# Minibinder variants against the anti-sigma factor antagonist of Phycisphaerae bacterium

Target sequence: MTKMLQVDEVGGVIEVGFLEKNILDESNIQQVGEELNAAVEGKPTPQLILDFGNVEHLSSAALGILITMNNRVKDVGGKMCLANIRPQIFEIFKITKLDRIFTVHETAKAAREDLN

Starting binder: NDFFKMILSLLKDEEARKLFKQLFSILFELAQAFLEKKISAEKAEKRLNSFSKDLEDFGESFDEETKEFFDYLKDAYEDIKELIKRKKKKEKQ

Computed backbone of the complex, before any changes:
């Protein structure tokens, strides 16, 4: 089983990196979802940063997983931030209004400051 | 940021939730293909026109509780439509 996410916890903040540059197809999406769910398992109010620095392309299927996690985290009083989204991908976020859904920061540092 | 969470938590009809996700996915993939220059402005406009029918069907199929979901999709649709029109005008010049 190929691991899709790098998960680290520092100071109560869960930082998630993506190990693959393309989070593209249905075969990867289930594992990404499973690993993401595992990262917040047992956390009553998760503080989560998703670091997109290695992500060059994002599928619509992956967005479903991200939206679901965003809602889950907010439902329990936690917070989820996206960080380091490349300009080409962020342009797609803006035109499709995903910046109304997700909290987005230019850097992981800024995201950590928002969570604290 | 609470806008989409609020809308999804308020949309109790599972079929409406499924259709919203499908329509949003179509819009996202269209916008991505166009902005990555993988399709022309003419091809993007054709696909968007086909999408407008699906969007109208969504709005007609569900009641007042789906209005904010429809408004979200419509906002994104209108902005993508305008972007394509501007790029199409530049391509003809």
């Amino acid at each position: 089983m190929t691991k899709m996410l790098q998960v680290d916890e520092v100071g109560g903040v869960i930082e998630v990196g993506f190990l693959e540059k393309n989070i593209l197809d249905e075969s990867n999406i289930q594992q990404v979802g499973e690993e993401l769910n595992a990262a917040v398992e047992g956390k009553p109010t998760p503080q989560l940063i998703l670091d997109f620095g290695n992500v060059e392309h994002l599928s619509s299927a992956a967005l479903g997983i991200l939206i679901t996690m965003n809602n889950r985290v907010k439902d329990v009083g936690g917070k989820m931030c996206l960080a380091n989204i490349r300009p080409q991908i962020f342009e797609i976020f803006k035109i499709t209004k995903l910046d109304r859904i997700f909290t987005v920061h230019e850097t992981a540092k800024a995201a950590r400051e928002d969570l604290n | 940021n609470d806008f989409f969470k609020m809308i999804l938590s308020l949309l109790k009809d599972e079929e409406a939730r499924k259709l919203f996700k499908q329509l949003f996915s179509i819009l996202f993939e269209l916008a991505q293909a166009f902005l990555e220059k993988k399709i022309s402005a003419e091809k993007a406009e054709k696909r968007l026109n086909s999408f407008s029918k699906d969007l109208e069907d969504f709005g007609e199929s569900f009641d007042e509780e789906t209005k904010e979901f429809f408004d979200y999709l419509k906002d994104a649709y209108e902005d993508i439509k305008e972007l394509i029109k501007r790029k199409k005008k530049k391509e003809k010049q």

All structures and outcomes here are computed predictions, with no laboratory measurement behind them.

## The N-terminal loop and hydrophobic surface

For the binder variant p.Lys5Leu with p.Leu27Phe, predicted affinity falls sharply relative to the starting design. Lys5, in the N-terminal loop, forms a salt bridge with target Asp75, while Leu27 in helix 1 grazes target Thr96. The variant has no reliably modelled placement, and either the lost charge or the added bulk could be responsible.

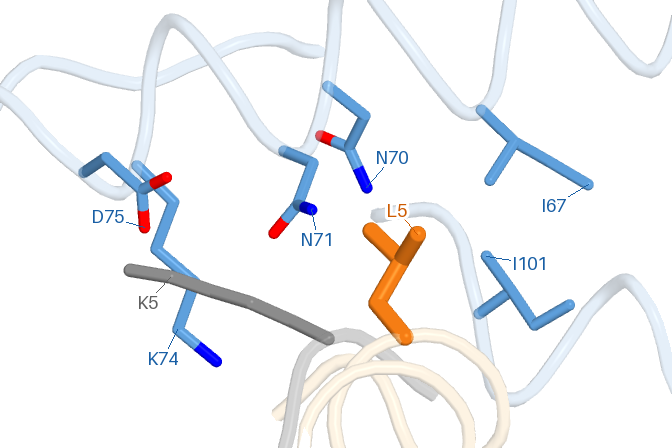
Replacement p.Lys5Leu near target Asn71, Lys74 and Asp75, with the old side chain gray, the new one orange and target residues blue. Dashes in these pictures mark polar contacts in a single prediction; the text counts only contacts that most of the models share.

Adding p.Asp79Leu to the starting binder should make binding much weaker. Asp79 in helix 3 lies against target Ile95 and pairs with target Lys97. With leucine the complex cannot be modelled confidently, perhaps because a hydrophobic side chain suits that charged neighbour poorly.

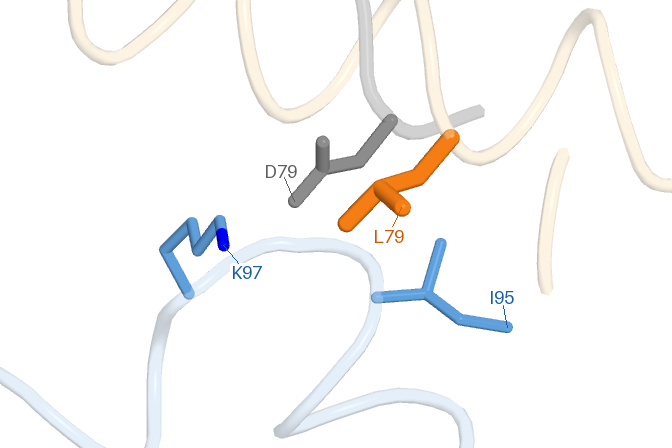
Replacement p.Asp79Leu beside target Ile95 and Lys97.

The model indicates that p.Ile7Gln strengthens the interface, making this the best design so far. Ile7 in the loop has no stable contact, whereas glutamine brushes target Asn71 and Lys74, plausibly suiting these polar residues. Binder Phe4 leaves target Ile67 and Lys5 loses its salt bridge, so the contacts do not readily explain the gain.

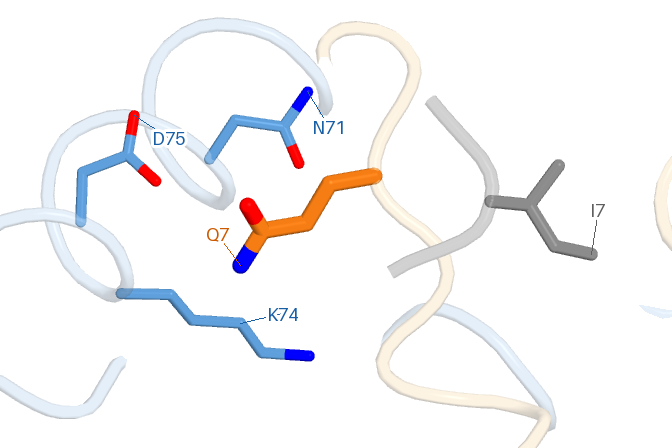
Replacement p.Ile7Gln near target Asn71, Lys74 and Asp75, with the old binder laid onto the new pose.

When p.Gln7Leu is introduced into the best design so far, predicted binding is weakened. Leucine rests against target Ile101, and binder Leu8 reaches target Asn71, yet Gln7 is retained. Glutamine outperforms both isoleucine and leucine, suggesting a preference for polarity here.

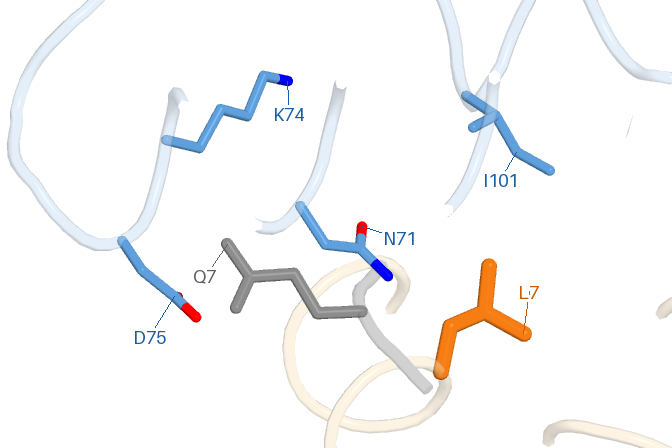
Replacement p.Gln7Leu among target Asn71, Lys74, Asp75 and Ile101.

For the p.Leu35Asn and p.Leu83Ile variant, predicted affinity falls. Leu35 in helix 1 covers target Glu91 and Ile92; asparagine keeps Ile92 and exchanges Glu91 for a hydrogen bond to the target's Gln88 backbone. In helix 3, Ile83 meets target Ile95 more fully than leucine, but binder Asp79 loses that contact. Reduced hydrophobic cover may matter, although the replacements are not separated.

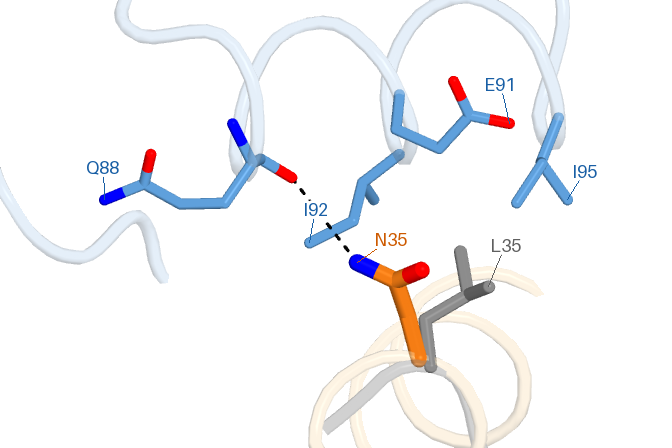
Replacement p.Leu35Asn near target Gln88, Glu91, Ile92 and Ile95.

Adding p.Phe3Leu and p.Phe28Tyr should make binding tighter, and both are carried forward. Loop position 3 has no lasting contact either way. In helix 1, Tyr28 preserves the phenylalanine's contacts with target Ser60, Leu63, Ile92, Thr96 and Leu98, and its hydroxyl allows a hydrogen bond to the target's Leu58 backbone. Binder Ser25 also bonds to target Ser60. Tyrosine is the likelier contributor, though it is not tested alone.

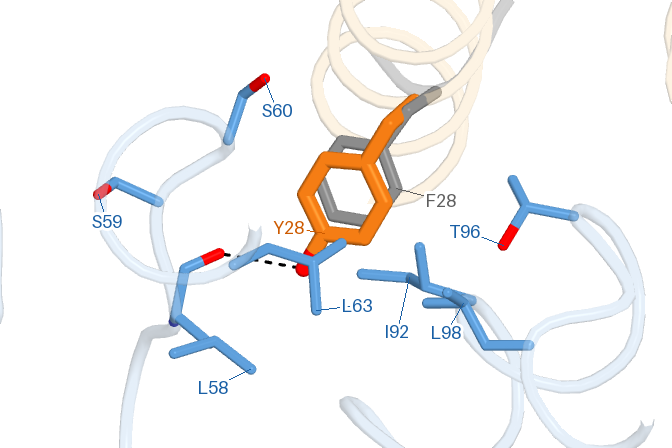
Replacement p.Phe28Tyr among target Leu58, Ser60, Leu63, Ile92, Thr96 and Leu98.

## The polar rim

In the model, p.Ser9Lys leaves the interface about as strong as in the best design so far, and it is not kept. Loop position 9 trades a hydrogen bond with target Asp75 for a salt bridge, while the bond from binder Ser25 to target Ser60 disappears. An exposed ion pair may add little because water competes for both charges.

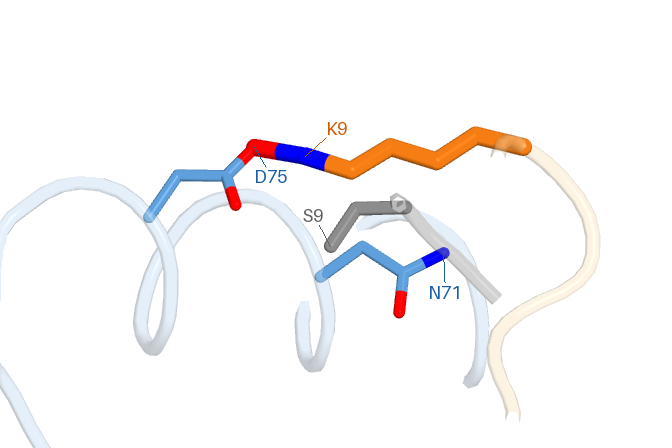
Replacement p.Ser9Lys near target Asn71 and Asp75.

When p.Glu29Pro and p.Asp75Pro are introduced, predicted binding is greatly weakened. In helix 1, Pro29 retains little of the glutamate's contact with target Ser60. In helix 3, Pro75 gives up the salt bridge to target Arg100 and only skims Lys97. Binder Gln32 also loses target His57. Proline lacks a backbone amide hydrogen and may disturb either helix.

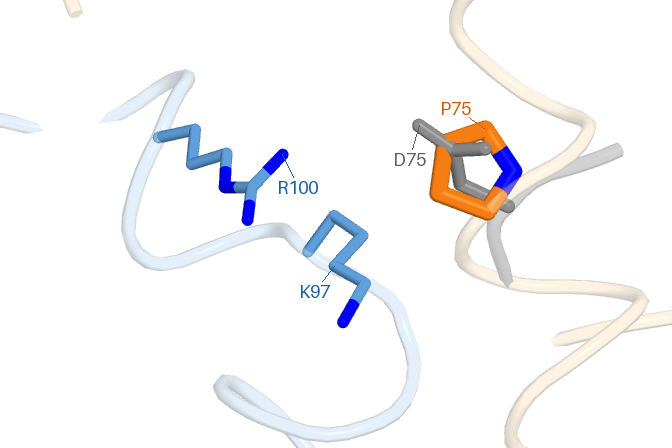
Replacement p.Asp75Pro near target Lys97 and Arg100.

For the p.Gln32Asn and p.Asp79Glu variant, predicted affinity drops steeply. In helix 1, the shorter Asn32 keeps the glutamine's hydrogen bond to target His57 and its contact with Ile92, but no longer lies against His57 or bonds to the Leu58 backbone. Glu79 preserves the aspartate's contacts. The binder shifts on the target, suggesting that side-chain length matters at one or both sites.

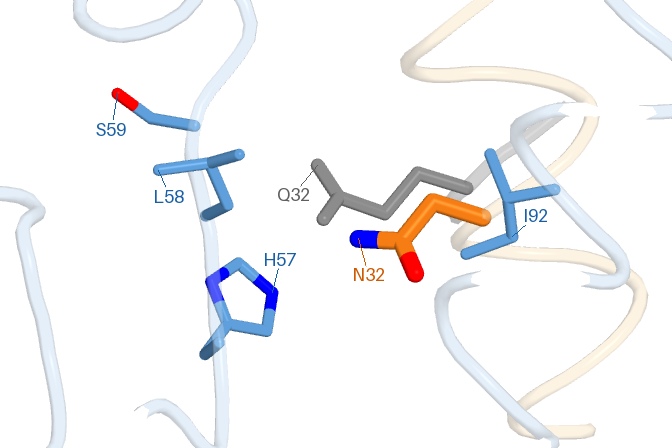
Replacement p.Gln32Asn beside target His57, Leu58, Ser59 and Ile92.

Adding p.Ser25Ala and p.Gln32Arg should tighten binding, and this variant becomes the best design so far. Both helix 1 replacements remove hydrogen bonds: Ala25 merely grazes target Ser60, and Arg32 keeps only target Ile92. However, binder Tyr28 now also contacts target Leu58 and Ser59, and binder Glu29 bonds to the Ser60 backbone. Closer seating may help, but these gains also appear in the preceding variant, so they cannot be the whole explanation.

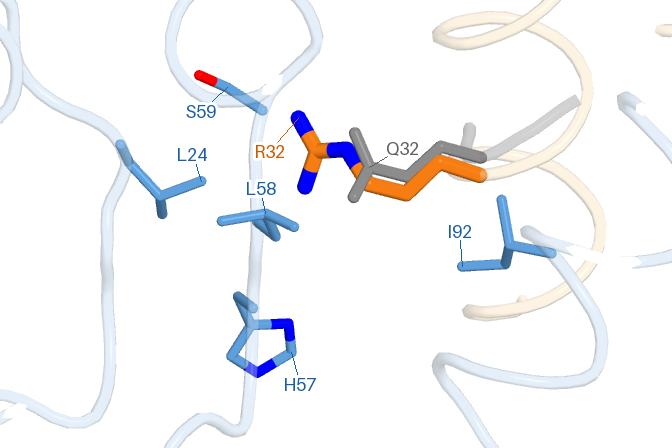
Replacement p.Gln32Arg near target Leu24, His57, Leu58 and Ile92.

## Helix 3 and the periphery

The model finds that p.Lys5Arg leaves interface strength unchanged, so Lys5 stays. Lysine only skirts target Lys74 and Arg100, and arginine brings its positive charge near Lys74. Neither has a firm partner in this pose.

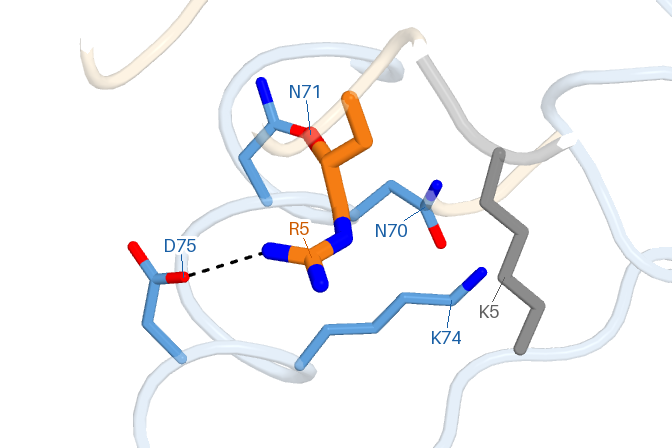
Replacement p.Lys5Arg near target Asn71, Lys74 and Asp75, with the old binder laid onto the new pose.

When p.Glu68Val and p.Asp79Ser are introduced into helix 3, predicted binding is essentially unchanged, and neither is kept. Position 68 makes no persistent contact before or after. Ser79 exchanges the salt bridge with target Lys97 for a hydrogen bond to the target's Ile95 backbone, while the binder's loop gains contacts. The salt bridge thus appears dispensable when a small polar residue takes its place.

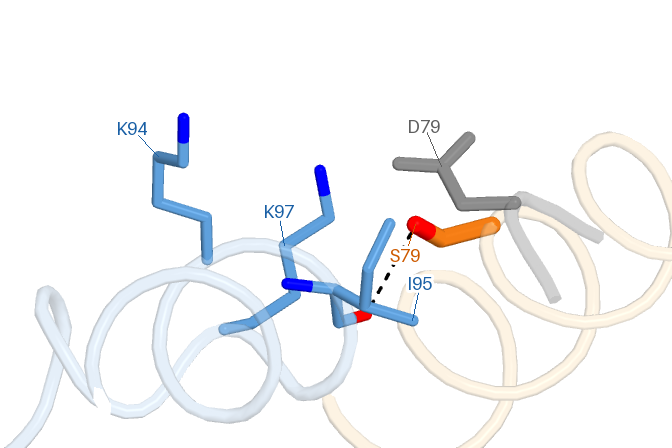
Replacement p.Asp79Ser beside target Lys94, Ile95 and Lys97.

For the p.Ala31Val and p.Asp75Asn variant, predicted affinity falls markedly. Ala31 in helix 1 lightly touches target Ile95 and Thr96, whereas valine presses on both and on Ile92. Neutral Asn75 loses target Arg100. Binder Tyr28 also loses target Thr96, and binder Tyr72 its bond to the target's Lys97 backbone. Crowding and the missing charge could both contribute.

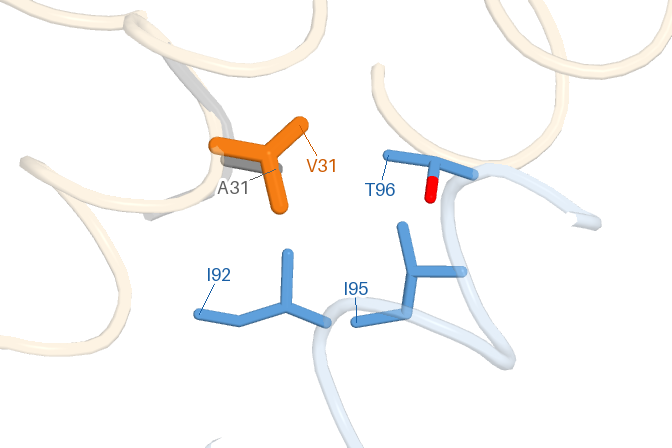
Replacement p.Ala31Val against target Ile92, Ile95 and Thr96.

Adding p.Ala31Val with p.Asp79Ser should make binding weaker. Val31 again meets target Ile92, Ile95 and Thr96, and Ser79 again trades the salt bridge for a backbone bond. Since Ser79 is tolerated alongside Val68, valine at position 31 is the likelier liability, perhaps being too bulky. The same Tyr28 and Tyr72 contacts vanish in that tolerated variant too, so their loss does not explain the decline.

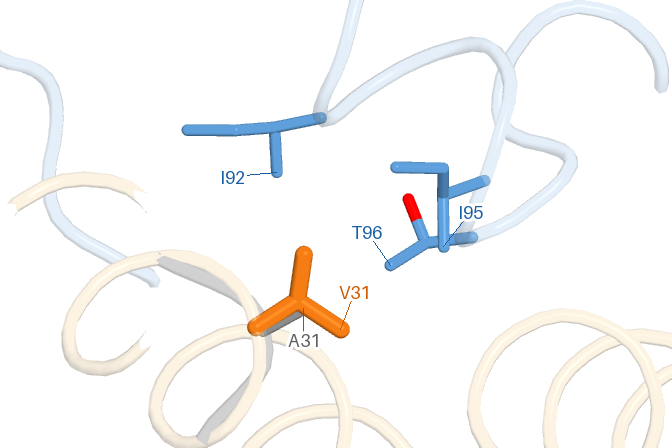
Replacement p.Ala31Val, from the variant carrying Ser79, beside target Ile92, Ile95 and Thr96.

According to the model, p.Glu45Gln leaves the interface intact, and it is not adopted. Neither side chain at this helix 2 position engages the target, consistent with its charge mattering little.

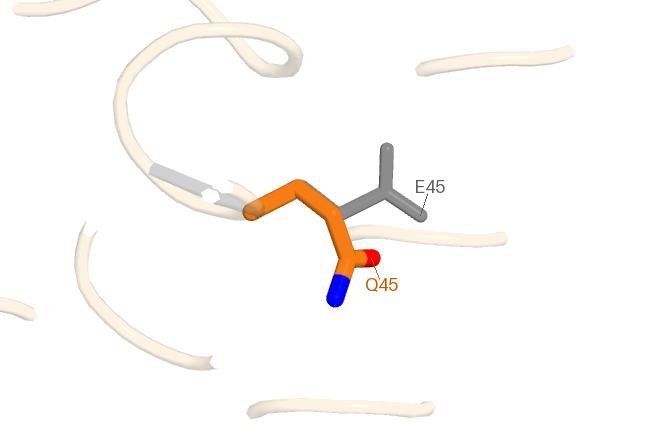
Replacement p.Glu45Gln, with no target residue close enough to be drawn.

## Helix 1 and the target's His57–Ser60 segment

When p.Phe4Met and p.Arg32Glu are introduced into the best design so far, predicted binding is weakened. Met4 loses the phenylalanine's marginal contact with target Arg100. Glu32 keeps target Ile92 and restores a hydrogen bond to His57, but binder Tyr28 loses its packing against target Leu58, Ser59 and Thr96. The ring's fit may matter more than the added bond, although neither replacement is isolated.

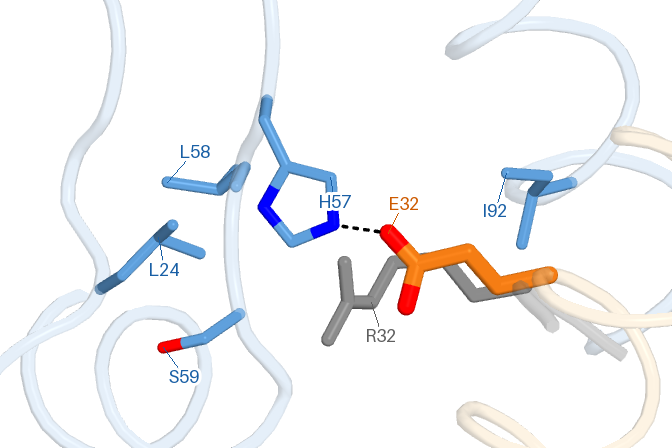
Replacement p.Arg32Glu near target Leu24, His57, Leu58 and Ile92.

For the p.Ser9Met and p.Tyr28Ala variant, predicted affinity plummets, and no dependable arrangement of the complex emerges. Ser9 only brushes target Asn71, whereas Tyr28 spans the target's hydrophobic patch and bonds to its backbone. Removal of the ring is the more probable cause.

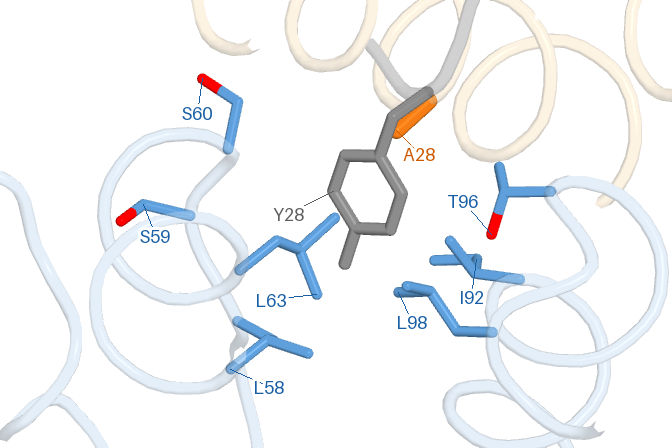
Replacement p.Tyr28Ala with target Leu58, Ser60, Leu63, Ile92, Thr96 and Leu98.

Adding p.Glu29Asp should make binding no different, and Glu29 stays. The shorter aspartate keeps a hydrogen bond to target Ser60 but loses the packing and backbone bond there, while the binder's loop gains contacts around target Arg100. Either acid appears adequate.

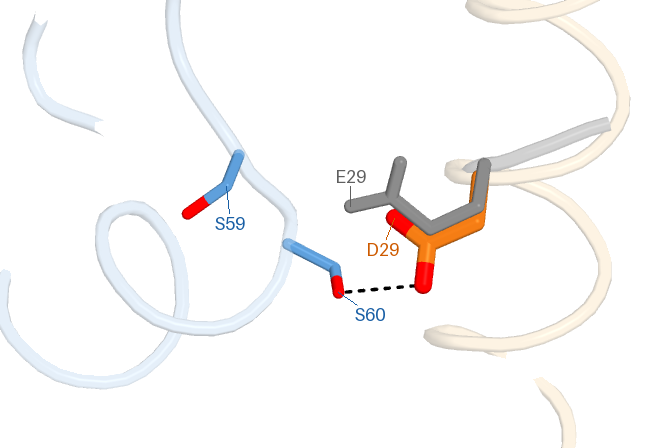
Replacement p.Glu29Asp beside target Ser59 and Ser60.

The model indicates that p.Tyr28Lys severely weakens the interface, leaving the binder without a credible position on the target. This single replacement isolates the importance of position 28. A flexible, charged lysine is presumably a poor substitute for a ring lying among target Leu63, Ile92 and Leu98.

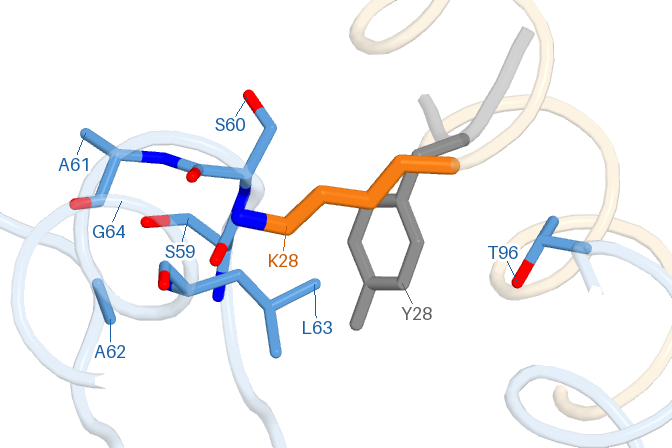
Replacement p.Tyr28Lys near target Ser60, Leu63 and Thr96, with the variant laid onto the earlier design's pose.

## The interface as a whole

The best design overall carries p.Phe3Leu, p.Ile7Gln, p.Ser25Ala, p.Phe28Tyr and p.Gln32Arg. Its interface is modelled with confidence, and its predicted binding is far stronger than that of the starting design.

Final binder: NDLFKMQLSLLKDEEARKLFKQLFAILYELARAFLEKKISAEKAEKRLNSFSKDLEDFGESFDEETKEFFDYLKDAYEDIKELIKRKKKKEKQ

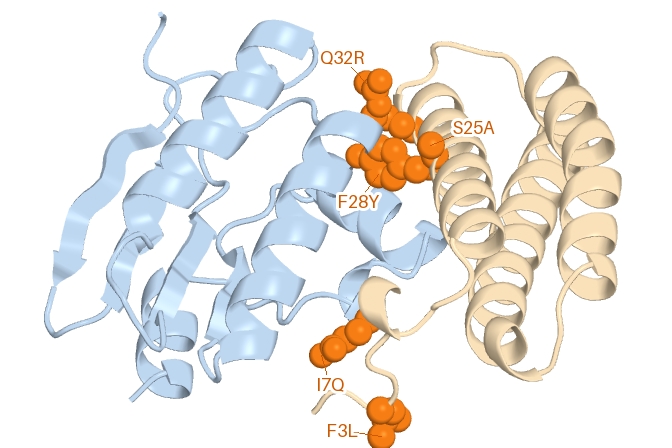
The final complex, with the target pale blue, the binder pale orange and side chains that differ from the start as orange spheres.

The predictions favor an aromatic anchor at binder position 28, preferably tyrosine, which covers target Leu63, Ile92, Thr96 and Leu98 while bonding to the Leu58 backbone. Around it, binder Phe24, Leu35, Ala76, Ile80 and Leu83 supply hydrophobic contact with target Leu98, Ile92, Thr96 and Ile95. Binder Tyr72 adds bonds to the target's Thr96 and Lys97 backbone. Of these supporting residues, only Leu35 and Leu83 are varied, and only together.

At the binder's rim, the predictions favor an acid at 29 for target Ser60, aspartate at 75 for target Arg100, and aspartate or serine at 79 beside target Lys97. Glutamine is preferred at 7, and arginine at 32 accompanies alanine at 25. They disfavor alanine or lysine at 28 and leucine at 7 or 79, and, on evidence from paired replacements, valine at 31 and prolines within the contacting helices. Extra contacts alone do not reliably improve predicted binding.